Side-chain changes in a minibinder designed against RlpA

A loop phenylalanine, set among charged residues, lay at the centre of the site studied on RlpA, a bacterial endolytic peptidoglycan transglycosylase. All structures and binding changes described here were computational predictions, not experimental observations.

Target sequence: MQAKAFAVAFAVCLSFAGGAQAESGIASVYGHRDGYAGKKTASGERMNPAALTAAHRTLPFGTHVRVTNRKNGRSVVVRISDRGPFIRGRVIDLSPAAARAIGVAGLAPVTLARN

Starting minibinder, 78 residues: DLADEIIEYGIKVLEKLDDKDDDVQGVYRVMFGNIKYAKNKKALKKAVKFLKKKLKKNKDFSEEFLEFLDEVEEELEQ

That residue, target Phe86, was contacted by Arg29 and Phe32 from binder helix 2 and by Glu64, Phe65 and Phe68 from helix 4. Binder Asp22, Asp23 and Glu71 formed salt bridges with basic target residues. Each mutant was made from, and compared with, the current lead, initially the starting design.

(1) The F32A/E71R changes were predicted to hurt binding. Phe32 had rested against target Phe86, and Glu71 had formed a salt bridge with target Arg88; the mutant could not be placed reliably. Alanine removed an aromatic ring and arginine reversed a complementary charge, so either could have been responsible.

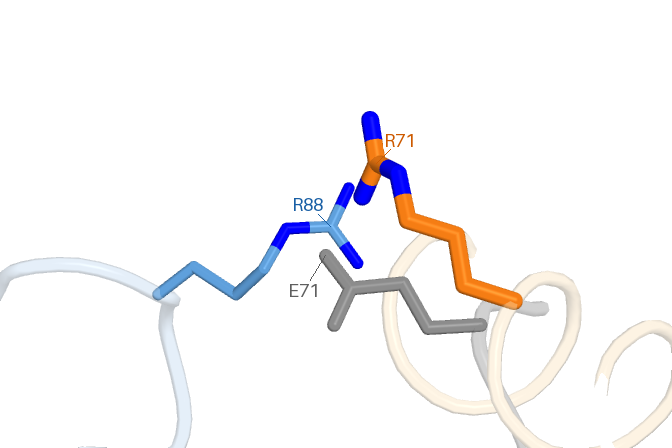
E71R overlaid on the earlier pose near target Arg88, with the old side chain gray, the new one orange and the target residue blue. The close-ups each come from a single predicted structure, whose polar contacts are dashed; the text goes by what most predictions agree on, which may be fewer bonds.

(2) F61Y/F65L was evaluated for binding, and the prediction was unfavorable. Loop residue Phe61 had made no consistent target contact, whereas Phe65 had packed against target Phe86. Leucine may have covered that ring less well, but the mutant's pose was uncertain and the changes were not separated.

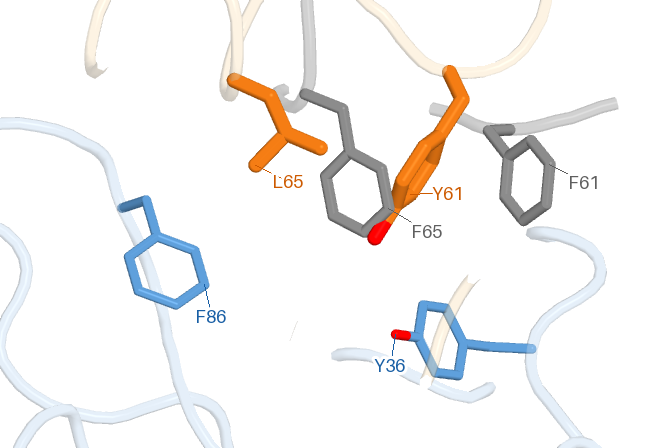
F61Y/F65L with target Tyr36 and Phe86.

(3) Introduced into this binder, E64K/E71F was a setback for predicted binding. Glu64 had hydrogen-bonded to the backbone of target Phe86 and lain against target Phe86 and Ile87. No dependable pose emerged, possibly because the lysine side chain could not accept that bond, nor phenylalanine form a salt bridge with target Arg88.

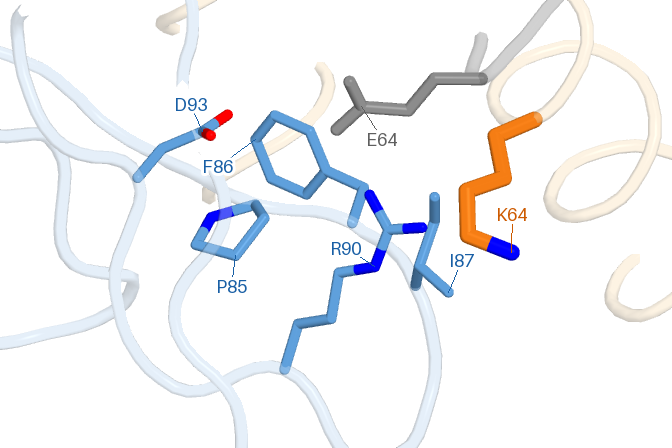
E64K on the earlier pose, with target residues including Phe86, Ile87 and Asp93.

(4) The computed outcome of K20R/E71F was a loss of binding. Loop residue Lys20 had no regular target partner, and arginine preserved its charge. Losing the bridge between Glu71 and target Arg88 therefore seemed the likelier cause, although that change was not isolated and the complex remained unresolved.

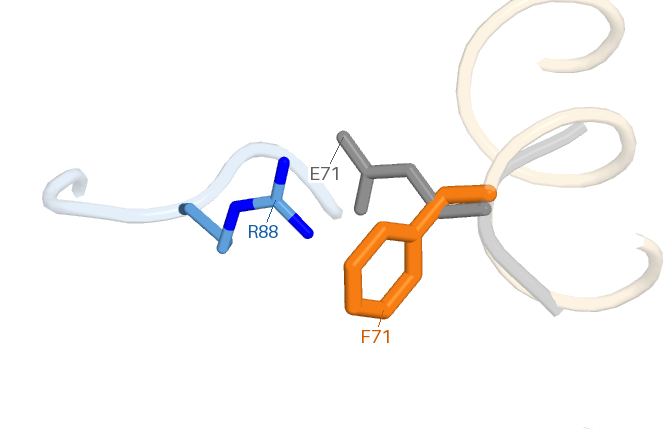
E71F on the earlier pose, beside target Arg88.

(5) Under V30E, interaction with the target was predicted to be disfavored. Val30, in helix 2, had packed against target Ala42, while the mutant had no trustworthy placement. A longer, charged side chain probably suited this small nonpolar contact poorly.

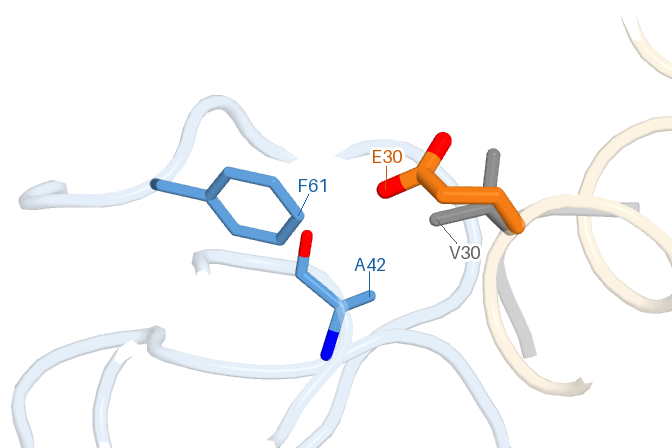
V30E on the earlier pose, with target Ala42 and Phe61.

(6) With D23Q, the binder appeared in the model to bind more tightly. This helix 2 position kept its packing against target Lys40 but lost the salt bridge, and the pose shifted. The contacts alone did not explain the gain. The mutant became the current lead.

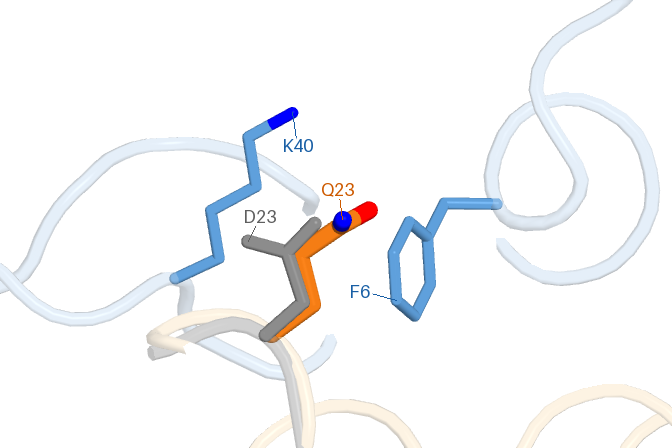
D23Q with target Phe6 and Lys40, the old binder overlaid on the new pose.

(7) The D19P change was about neutral for predicted binding. Neither residue at this loop position engaged the target consistently, which may explain the tolerance despite a shift in pose. The change was not kept.

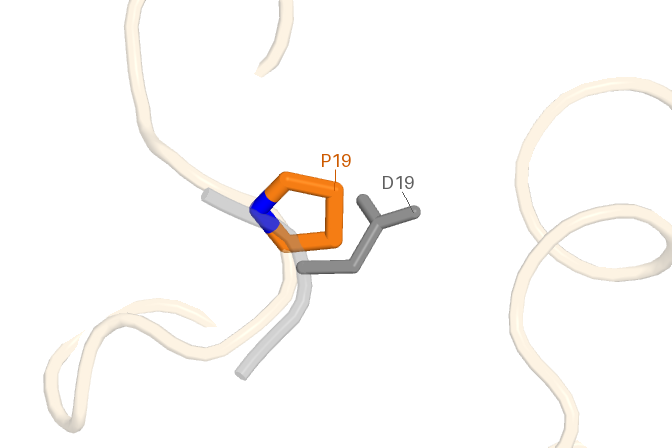
D19P, with no target residue near enough to be drawn.

(8) Q25V/R29I was evaluated, and the predicted effect was strongly unfavorable. In helix 2, Gln25 had leaned on target Tyr36, while Arg29 had contacted target Tyr30 and Phe86 and hydrogen-bonded to the backbone of target Arg83. The mutant could not be positioned with confidence. Its shorter, branched side chains presumably lacked the necessary reach, and isoleucine could not replace the hydrogen bond.

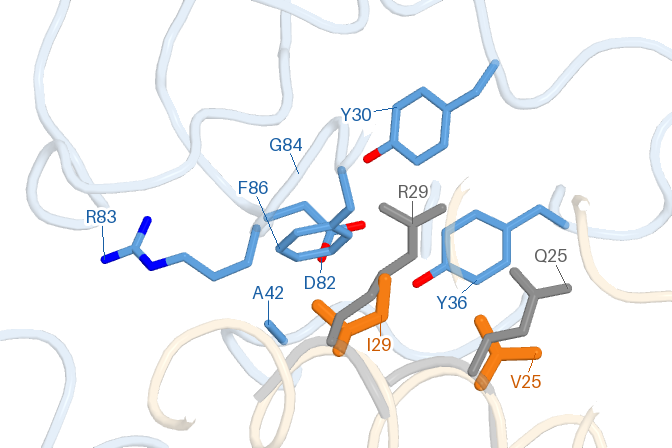
Q25V/R29I on the earlier pose, with target residues including Tyr30, Tyr36, Arg83 and Phe86.

(9) Introduced together, G33A/Y37A was a major setback for modelled binding. Further along helix 2, Gly33 had grazed target Phe16, Arg83 and Phe86, and Tyr37 had packed against target Phe16. Lost aromatic packing or crowding by the added methyl group could have contributed, and no reliable pose distinguished them.

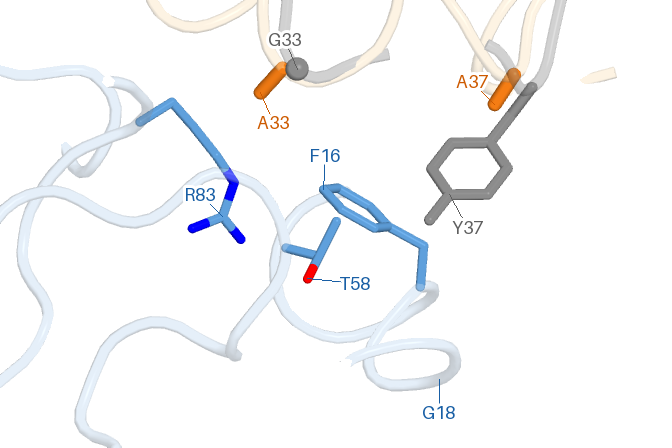
G33A/Y37A on the earlier pose, with target Phe16, Gly18, Thr58 and Arg83.

(10) The predicted outcome of E71W was a large loss of binding. Glu71 had both packed against and paired with target Arg88, whereas the mutant lacked a credible pose. This single change suggested that a bulky aromatic ring could not substitute for the charge pair.

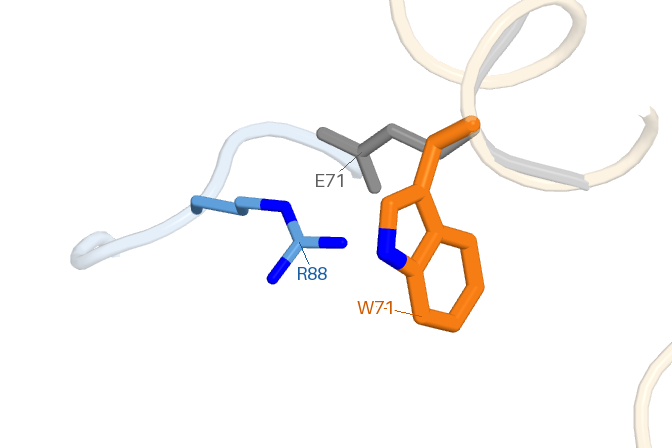
E71W on the earlier pose, beside target Arg88.

(11) Under D22Q, the computed interaction was strongly disfavored. Loop residue Asp22 had contacted target Lys39, shared a backbone hydrogen bond with target Lys40 and formed a salt bridge with target Arg46. The mutant's placement was uncertain. Since glutamine retained the backbone groups, the lost charge or added length was the probable cause.

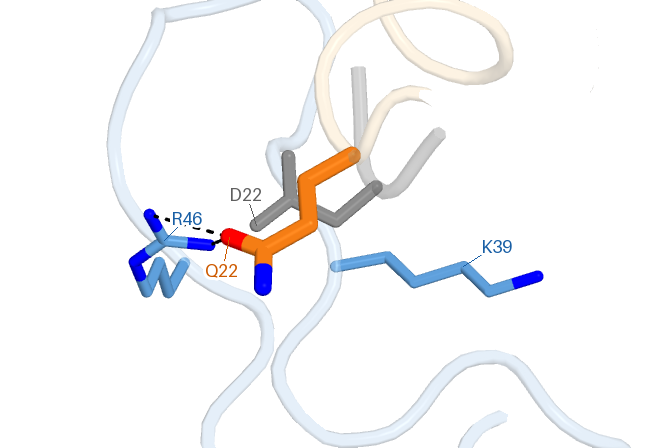
D22Q with target Lys39 and Arg46.

(12) With N34V, the binder was expected to bind more tightly. Asn34, in helix 2, had only brushed target Phe16, and valine made no persistent target contact, leaving the gain unexplained. N34V joined D23Q in the current lead.

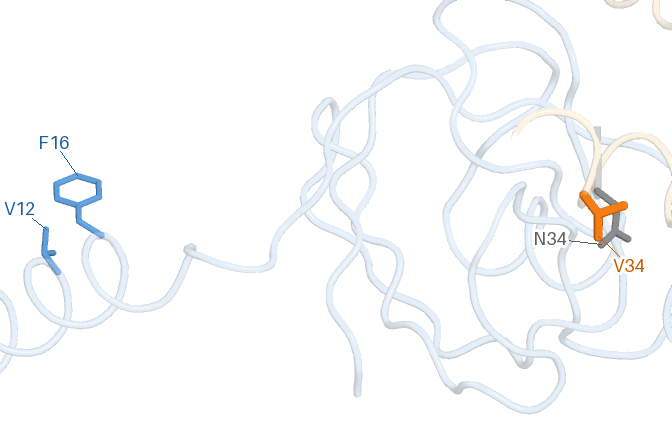
N34V with target Val12 and Phe16.

(13) The F32L/G33A changes helped predicted binding. Leu32 preserved the contact with target Phe86, while Ala33 packed against target Arg83 and Phe86, which glycine had scarcely reached. The pose shifted, bringing binder Lys36 near the like-charged target Arg57. The pair may have fitted more snugly around target Phe86, and both changes were carried forward. This also pointed toward Y37A as the liability in mutant 9, although the backgrounds differed.

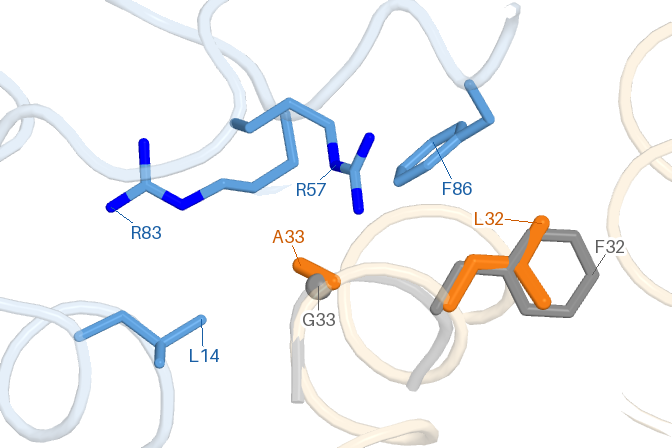
F32L/G33A with target Leu14, Arg57, Arg83 and Phe86, the old binder overlaid on the new pose.

(14) Q25G was evaluated, and the computed call was unfavorable. Gln25 had packed against target Tyr36, whereas glycine only skimmed target Lys40. Removing the side chain probably cost useful packing and may also have loosened helix 2.

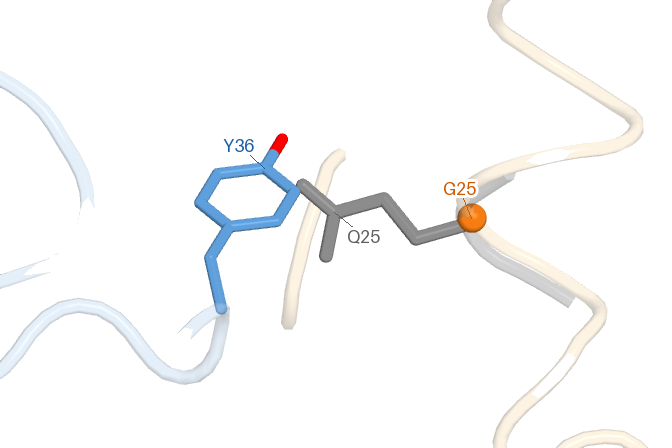
Q25G with target Tyr36.

(15) Introduced into the current lead, K36P/E67Q was an improvement for predicted binding. Pro36, in helix 2, removed the positive charge near target Arg57, and neither it nor position 67 in helix 4 held a stable target contact. A backbone hydrogen bond between binder Gly26 and target Lys40 was lost. Relief of repulsion may have outweighed this loss and proline's tendency to disrupt helices, but neither change was tested alone. Both were kept.

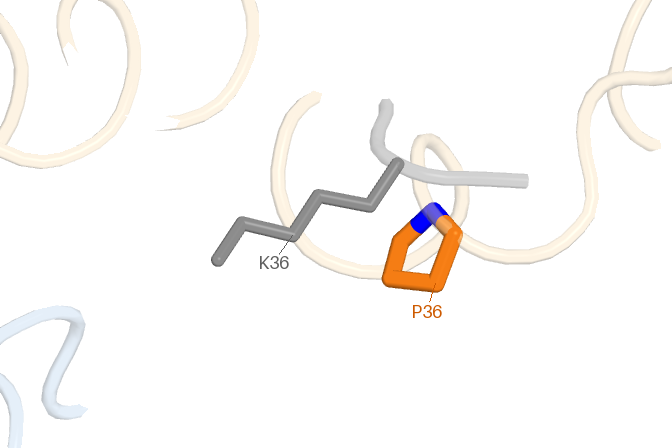
K36P, with no target residue near enough to be drawn.

(16) The modelled outcome of E64V/E71R was a large loss of binding. Valine removed a negative charge near target Asp93, but also the group that had hydrogen-bonded to the backbone of target Phe86. Arginine replaced the acidic partner of target Arg88 with a like charge. No convincing pose remained, and either change could have contributed.

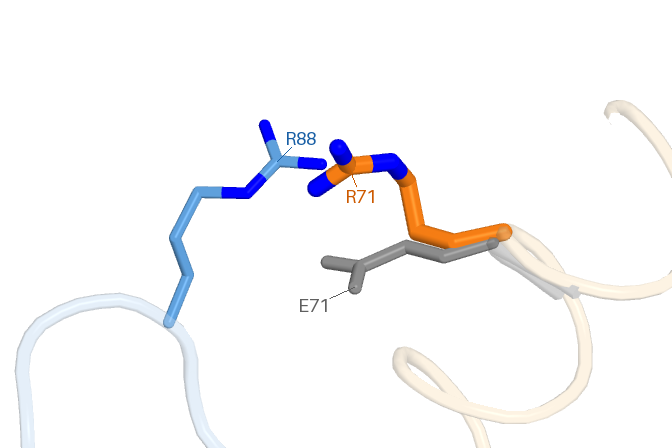
E71R on the earlier pose, beside target Arg88.

The best design was mutant 15, carrying D23Q/F32L/G33A/N34V/K36P/E67Q. It was predicted to bind far better than the starting design, through a confidently modelled interface.

Final sequence: DLADEIIEYGIKVLEKLDDKDDQVQGVYRVMLAVIPYAKNKKALKKAVKFLKKKLKKNKDFSEEFLQFLDEVEEELEQ

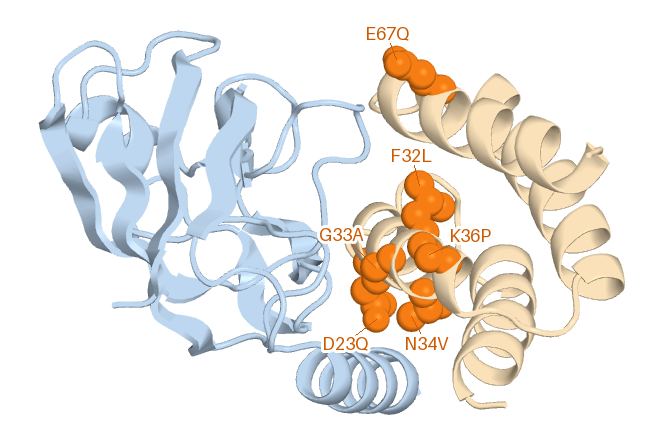
The final complex, with the target pale blue, the binder pale orange and side chains differing from the start as orange spheres.

Overall, the predictions favored a binder that surrounded target Phe86 with nonpolar side chains, here Leu32, Ala33, Phe65 and Phe68. Binder Arg29 and Glu64 added packing and hydrogen bonds to the same target loop. Acidic residues were favored at binder positions 22 and 71, facing target Arg46 and Arg88, while neutral glutamine was preferred to aspartate at position 23. The favored designs also retained the reach of Gln25 toward target Tyr36, compact nonpolar Val30 against target Ala9 and Ala42, and aromatic Tyr37 against target Phe16.

The predictions argued against removing the acid at binder position 22 or 71, placing glutamate at 30, or deleting the side chain at 25. Less certainly, because the evidence came from paired changes, they disfavored replacing binder Arg29, Glu64 or Phe65, trimming position 32 or 37 to alanine, and leaving a positive charge beside target Arg57.